Mutating a minibinder against Skt5p

The target was Skt5p from Rhizophagus irregularis, possibly a single domain of it: MCNLGNCYRNGISVKKDYNKAFKLFKQSAEGGYSGGIMMLGYCYNNGIGTKIDKQKAFELYQNAANLGDNVAQNNLALMYEKGDGIAKDIDKAIYWYEKSAKQGYELAKNNLSNLQKKINNL

The starting design was a 68-residue minibinder: DEDDEDEEEEAMFAWLKRTAKAILAVVKQEPDDDFDEEEAKEVILLVFRRPMPDYPGAIEKIEAFLAQ

In silico complex, binder last:
Amino acid sequence: MCNLGNCYRNGISVKKDYNKAFKLFKQSAEGGYSGGIMMLGYCYNNGIGTKIDKQKAFELYQNAANLGDNVAQNNLALMYEKGDGIAKDIDKAIYWYEKSAKQGYELAKNNLSNLQKKINNL
Amino acid sequence: DEDDEDEEEEAMFAWLKRTAKAILAVVKQEPDDDFDEEEAKEVILLVFRRPMPDYPGAIEKIEAFLAQ
């Protein structure tokens, strides 16, 4: 039995649903909601309802991270660490991981620790 | 009551909840002829279920929250 009551709808196209999700996240981002901005960036990063555009994903993650979104701060740090769509910048990766970890985002604490170990060859 | 894994899942659930509420508020203010609020919940969950980071407990909680 479906817990959402209507969550089983035969014929829901994954591609059309991704397009609808992209539209919703874009509307939320235009309203200035940091979580919506982060989700729109996630869509560009992964090609959800749009073509992959890493530079746009970076710009949106940066915007959401500056607004204080801890998930966006971690994702921005990952992009700097890997040079994904932008120039690699380990100092900025550490900066954004620390911002996210200070908000209690444990994944960012782990990512920061792993990055520091790589730097120290530990 | 608190394990390290539970704290991470609670933090991710809090983020998912805040994010879903903000997105759904836009739907209520600017209704779209393409779908209603229930369809909006479904498409949001479709994207939330992608690995971002993988927190299955948080996904179960946001599914239950949106079903209310």

Two binder helices lay against a largely helical site. On the first, Trp15 packed against target Met38, Met39 and Val71 and hydrogen-bonded to target Asp69. On the second, Val47 sat among target Tyr18, Phe25, Met39, Tyr42 and Ile48. The loop between them reached target Lys20, Lys23 and Leu24.

All structures and binding effects here were computed from a prediction model's view of the interface, and none was measured. Every mutation was in the binder, and each variant was built on and compared with the incumbent, the best design so far.

1. p.Asp32Glu scored far below the starting design. Binder Asp32 had formed a salt bridge with target Lys23, whereas the variant could not be placed reliably. Glutamate keeps the charge and adds one methylene, so the loop may be sensitive to geometry, though the contacts do not explain so large a drop.

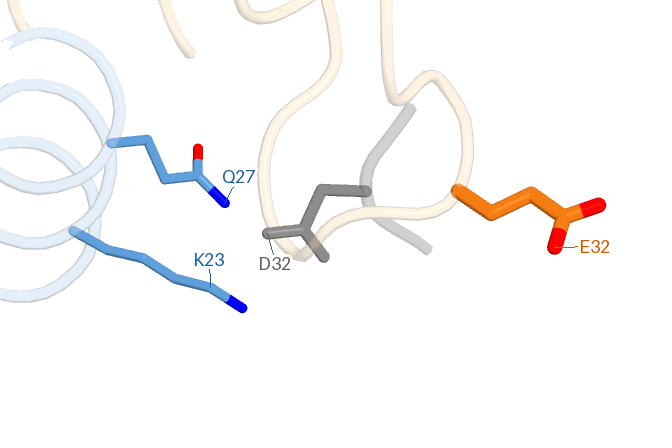
The p.Asp32Glu variant is laid onto the earlier pose, with the old side chain gray, the new one orange, and target Lys23 and Gln27 blue. Only one of the repeated predictions is pictured each time, with dashes for its possible hydrogen bonds; the discussion ignores those that don't recur across predictions.

2. p.Phe35Tyr with p.Met52Leu was predicted to bind worse. Tyr35 kept phenylalanine's contacts with target Lys20 and Leu24, but Leu52 lost methionine's packing on target Met39 and Tyr42. Neighbouring binder Pro51 and Pro53 also lost contacts, suggesting that the shorter, branched leucine loosened this stretch.

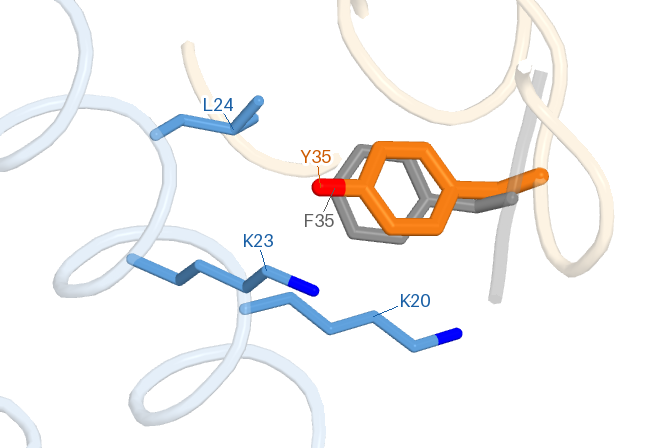
p.Phe35Tyr is shown with target Lys20, Lys23 and Leu24.

3. The combination of p.Glu8Tyr, p.Asp34Glu, p.Leu46Val and p.Val47Ile was inferior by the score. Tyr8 added contact with target Tyr105, and Glu34 preserved the salt bridge to target Lys23. However, the shorter Val46 no longer reached target Tyr18, and Ile47 traded target Met39 for Ala21. Poorer packing along the second helix may have outweighed the gain.

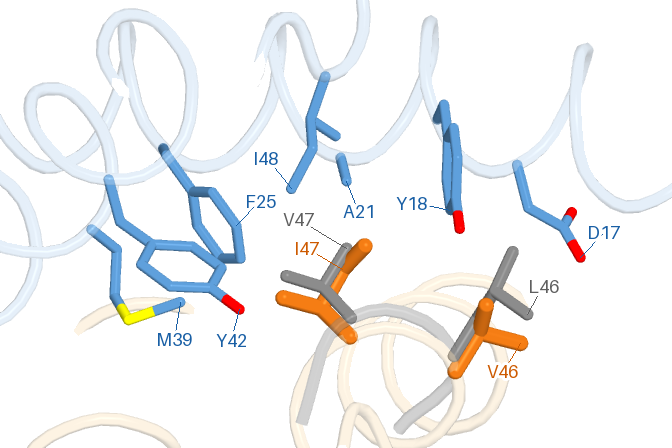
p.Val47Ile and p.Leu46Val are shown with target residues including Tyr18, Ala21 and Met39.

4. A variant carrying p.Phe35Ser, p.Leu45Phe, p.Phe48Pro and p.Glu63Gln was predicted to bind much worse. Its placement was uncertain. Binder Phe35 had covered target Lys20 and Leu24, and Phe48 had touched target Met39, while the other two positions had no consistent contact. Removing two rings and putting proline into a helix were both plausible causes.

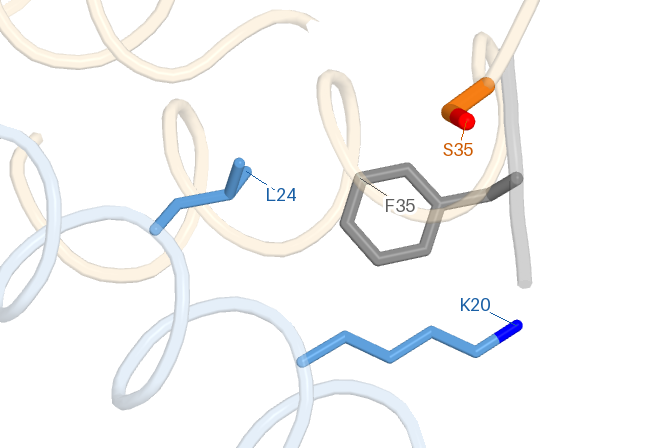
p.Phe35Ser is laid onto the earlier pose beside target Lys20 and Leu24.

5. With p.Glu42Met alone, the score fell far below the incumbent's. Binder Glu42 had made no lasting target contact, yet swapping its charge for a hydrophobic chain left no dependable binding arrangement. The contacts offer no explanation.

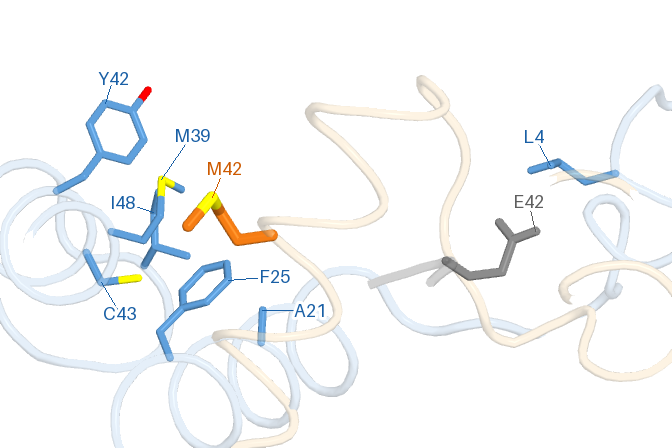
p.Glu42Met is laid onto the earlier pose, with target residues including Phe25, Met39 and Tyr42.

6. Pairing p.Glu7Gln with p.Val47Tyr gave a greatly inferior score. No convincing complex emerged. Glutamine removed a negative charge near target Glu106, which should ease repulsion, so the likelier problem was fitting a tyrosine ring into valine's enclosed space beside target Phe25 and Tyr42.

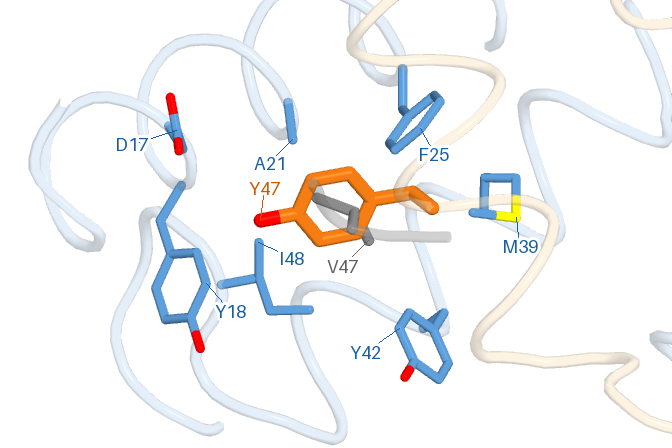
p.Val47Tyr is shown with target residues including Tyr18, Phe25 and Tyr42.

7. Together, p.Trp15Arg, p.Ile44Met, p.Leu45Val and p.Arg50Lys scored far below the incumbent. The model could not settle on a placement. Binder positions 44 and 45 had contributed little contact, but Trp15 and Arg50 had combined packing with hydrogen bonds to target Asp69 and Tyr18, respectively. Arginine may have been a poor substitute for a broad ring on the target's methionines, although no mutation was isolated.

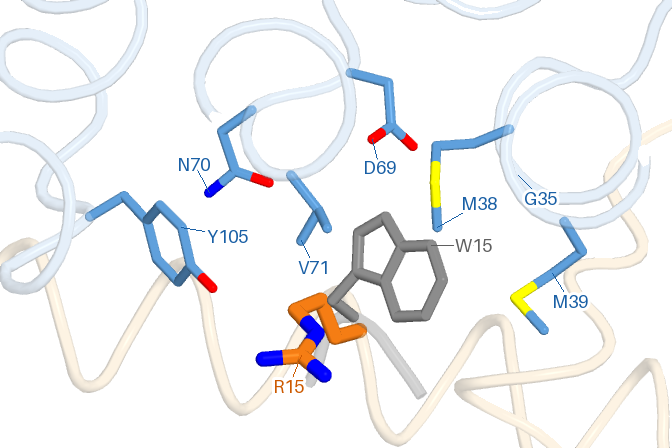
p.Trp15Arg is laid onto the earlier pose near target Met38, Met39, Asp69 and Val71.

8. p.Val26Met was predicted to bind better and became the incumbent. Methionine kept valine's contacts with target Gln27 and Ser28 but lost target Tyr33, and binder Val43 lost target Lys20. The contacts therefore do not explain the gain. Methionine's flexibility and greater preference for helices may have helped.

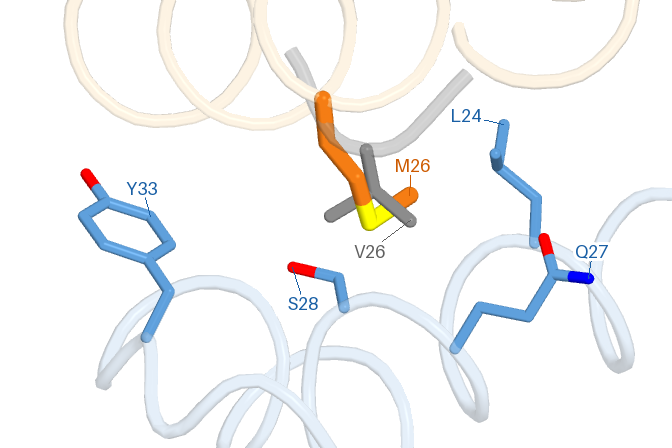
p.Val26Met is shown with target Leu24, Gln27, Ser28 and Tyr33.

9. p.Arg50Glu plus p.Pro51Ala was superior by the score, and both were carried forward. Glu50 retained the hydrogen bond to target Tyr18 and took over Pro51's backbone hydrogen bond to target Tyr42, against which Ala51 now packed. Binder Tyr55 gained contact with target Tyr105, and binder Glu7 no longer crowded target Glu106, though some other contacts disappeared. Replacing the rigid proline may have let the helix end settle differently.

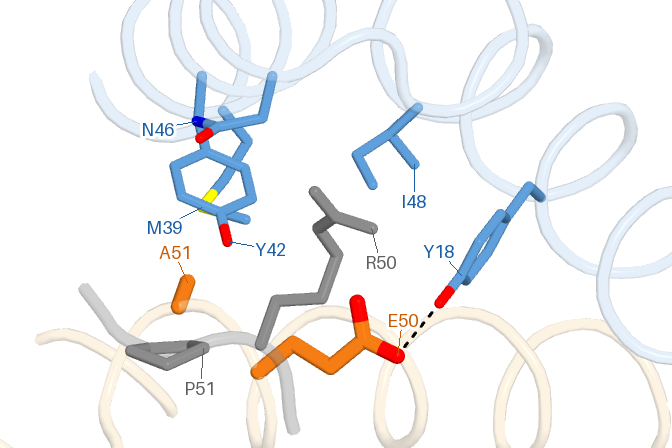
p.Arg50Glu and p.Pro51Ala are shown with target residues including Tyr18, Tyr42 and Ile48.

10. The set p.Met26Gln, p.Phe48Ser, p.Glu50Asp and p.Ala51His scored below the incumbent. Gln26 exchanged packing for a hydrogen bond to the backbone of target Gln27, and Ser48 lost target Met39. Asp50 and His51 both hydrogen-bonded to target Tyr18, but the binder shifted, bringing its Glu7 back near target Glu106. The new polar contacts apparently did not repay the lost hydrophobic packing and renewed repulsion.

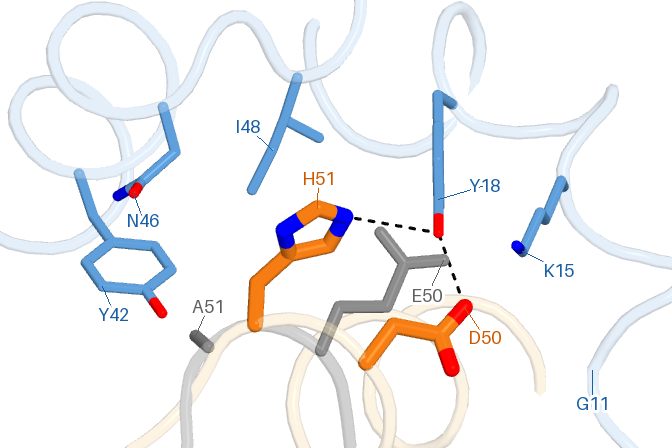
p.Ala51His and p.Glu50Asp are shown near target Tyr18, Tyr42 and Ile48, with the old binder laid onto the new pose.

11. p.Glu8Ala with p.Met52Phe scored above the incumbent and replaced it. Ala8 still touched target Glu106, without an acid facing an acid. Binder Met52 had by now only grazed target Met38 and Val71, whereas Phe52 packed against target Met39 and Val71. Either the charge removal or the fuller hydrophobic cover could have helped, despite binder Glu50 losing its bond to target Tyr42.

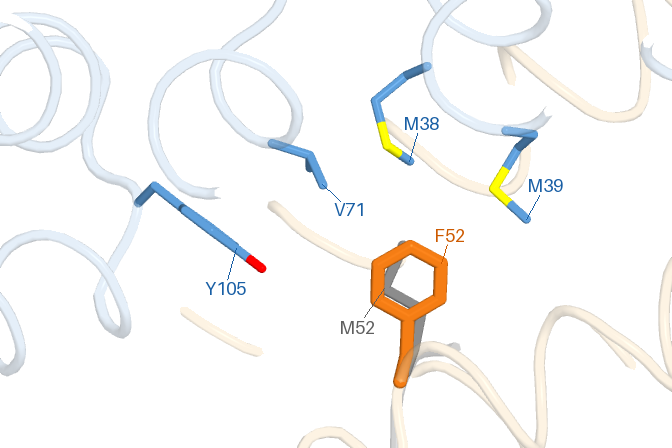
p.Met52Phe is shown with target Met38, Met39, Val71 and Tyr105.

12. Predicted binding was better with p.Asp1Ser, p.Trp15Tyr, p.Thr19Val and p.Phe35Ile, and all four were kept. Tyr15 gave up target Gly35 and Met39 but retained Met38, Val71 and the hydrogen bond to Asp69. Val19 offered target Gly35 a methyl in place of a hydroxyl, Ile35 preserved phenylalanine's contacts, and Ser1 stayed clear of the target. Binder Glu50 regained its bond to target Tyr42. No single mutation could take the credit.

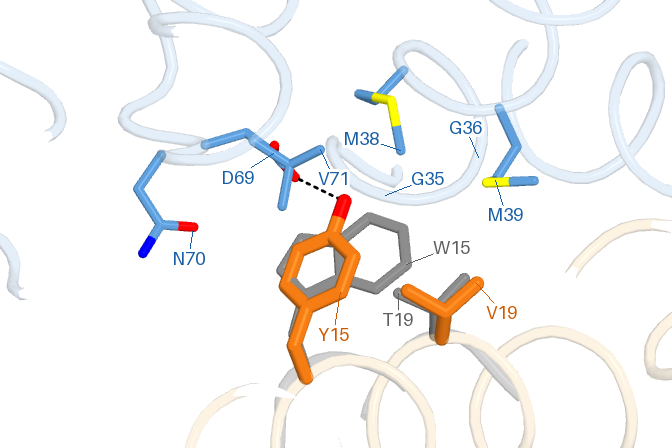
p.Trp15Tyr and p.Thr19Val are shown with target residues including Gly35, Met38, Asp69 and Val71.

13. p.Tyr15Ser and p.Asp33Glu together proved inferior by the score. Ser15 merely brushed target Asn70, losing both the ring's packing and the hydrogen bond to target Asp69. Position 33 lost only a faint contact with target Gln27, so serine's short reach was the likelier cause.

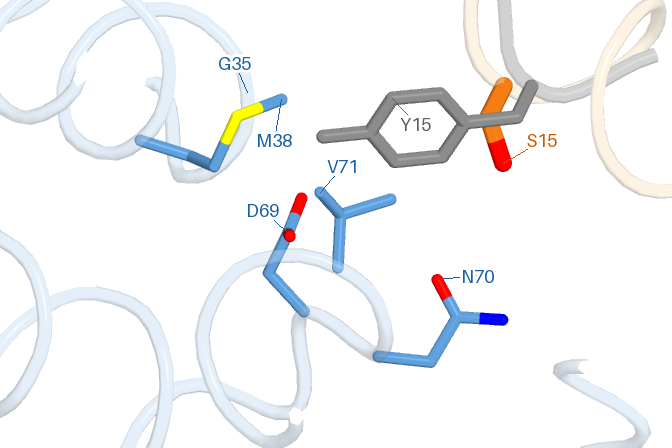
p.Tyr15Ser is shown with target residues including Met38, Asp69 and Asn70.

14. p.Val43Lys scored about level with the incumbent and was not adopted. Lysine kept valine's packing on target Asp17, Lys20 and Ala21 and added a salt bridge to Asp17. The cost of shedding water, or the nearby charge of target Lys20, may have cancelled that benefit.

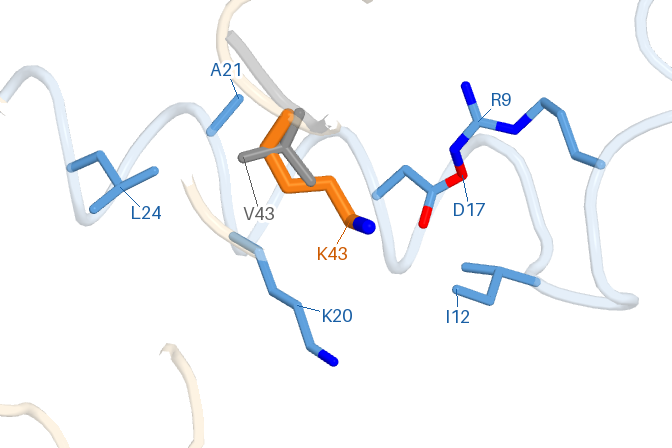
p.Val43Lys is shown with target residues including Asp17, Lys20 and Ala21.

15. Combining p.Tyr15Phe with p.Val43Lys was predicted to bind far worse. Since Lys43 alone had been neutral, the evidence pointed to Phe15. It packed on target Gly35, Met38, Met39 and Val71 but lacked the hydroxyl that had bonded to target Asp69, and binder Glu50 and Tyr55 also lost hydrogen bonds. The Asp69 bond probably mattered, though that does not explain why the serine variant, which also lacked it, suffered less.

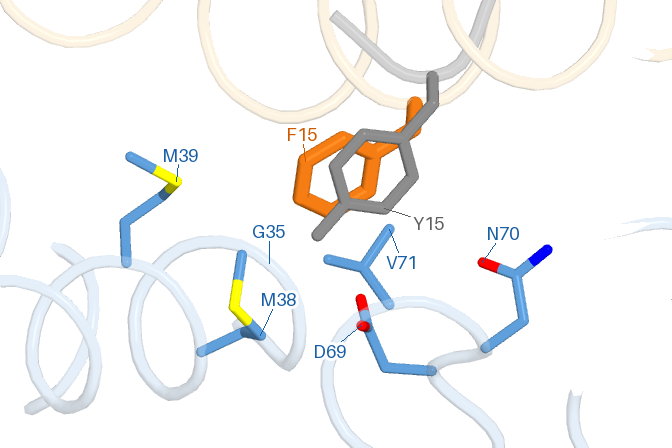
p.Tyr15Phe is shown with target residues including Met38, Met39, Asp69 and Val71.

16. p.Ala40Val with p.Leu46Ile left predicted binding essentially unchanged, so the incumbent stayed. Val40 packed on target Leu24, which alanine had only skimmed, but binder Ile35 lost that same contact. Ile46 matched leucine against target Asp17 and Tyr18. Packing seemed to have been redistributed with no net gain.

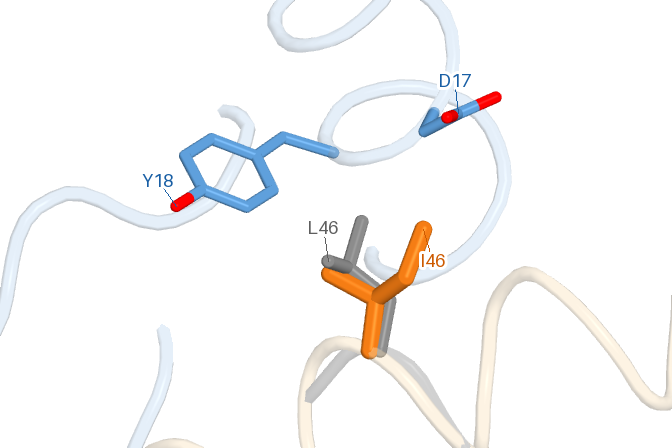
p.Leu46Ile is shown with target Asp17 and Tyr18.

17. p.Leu46Glu with p.Glu50Arg roughly tied with the incumbent and was set aside. Glu46 lost most of leucine's packing. Arg50 kept the backbone bond to target Tyr42 and exchanged the hydrogen bond to target Tyr18 for contact with Ile48, while binder Val47 picked up Tyr18. These changes may have balanced, and position 50 appeared to tolerate either charge.

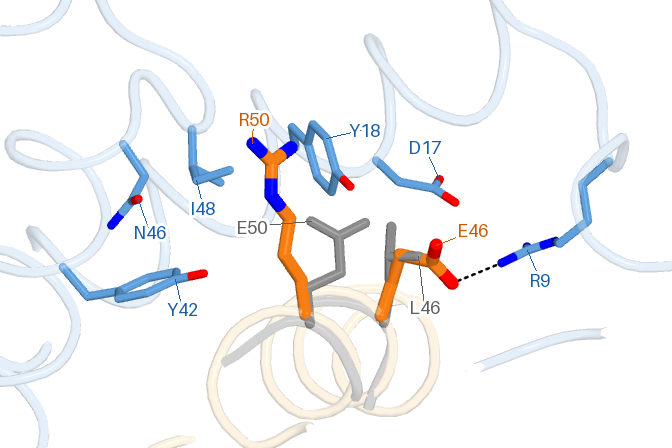
p.Glu50Arg and p.Leu46Glu are shown with target residues including Asp17, Tyr18, Tyr42 and Ile48.

The best design was variant 12, which had a confidently modelled interface and was predicted to bind far better than the start: SEDDEDEAEEAMFAYLKRVAKAILAMVKQEPDDDIDEEEAKEVILLVFREAFPDYPGAIEKIEAFLAQ

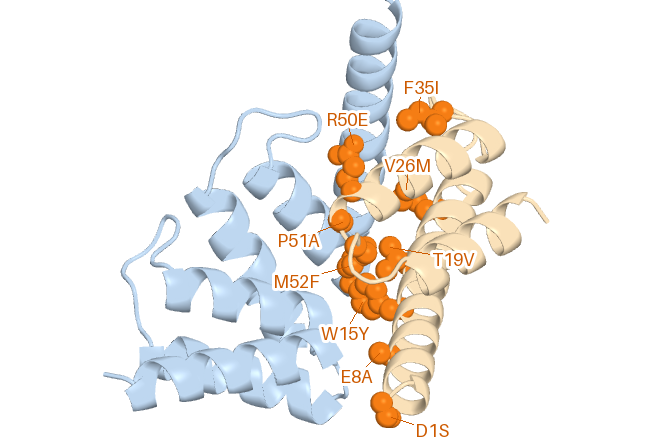
The final complex is shown with the target pale blue, the binder pale orange, and side chains that differ from the start as orange spheres.

Against this target, the predictions favored an aromatic hydrogen-bond donor at binder position 15, tyrosine or tryptophan, covering target Met38 and Val71 while reaching Asp69. They also favored hydrophobic side chains along the binder: Val19 on target Gly35, Met26 by Gln27 and Ser28, Ile35 on Lys20 and Leu24, a compact Val47 against Phe25 and Tyr42, and Phe48 and Phe52 on Met39. Alanine suited binder position 8, facing target Glu106, and position 51, on target Tyr42. Of these hydrophobic choices, only Met26 was tested alone. Around them, binder Asp34 and Glu39 paired with target Lys23 and Lys20, while binder positions 43, 46 and 50 accepted some variety.

The predictions argued against removing the ring or the donor at binder position 15 and, more tentatively, against enlarging Val47, replacing Phe48 with serine or proline, or placing acids near target Glu106. Binder Asp32 and Glu42 were best left alone, as the one substitution tried at each was predicted to be very costly.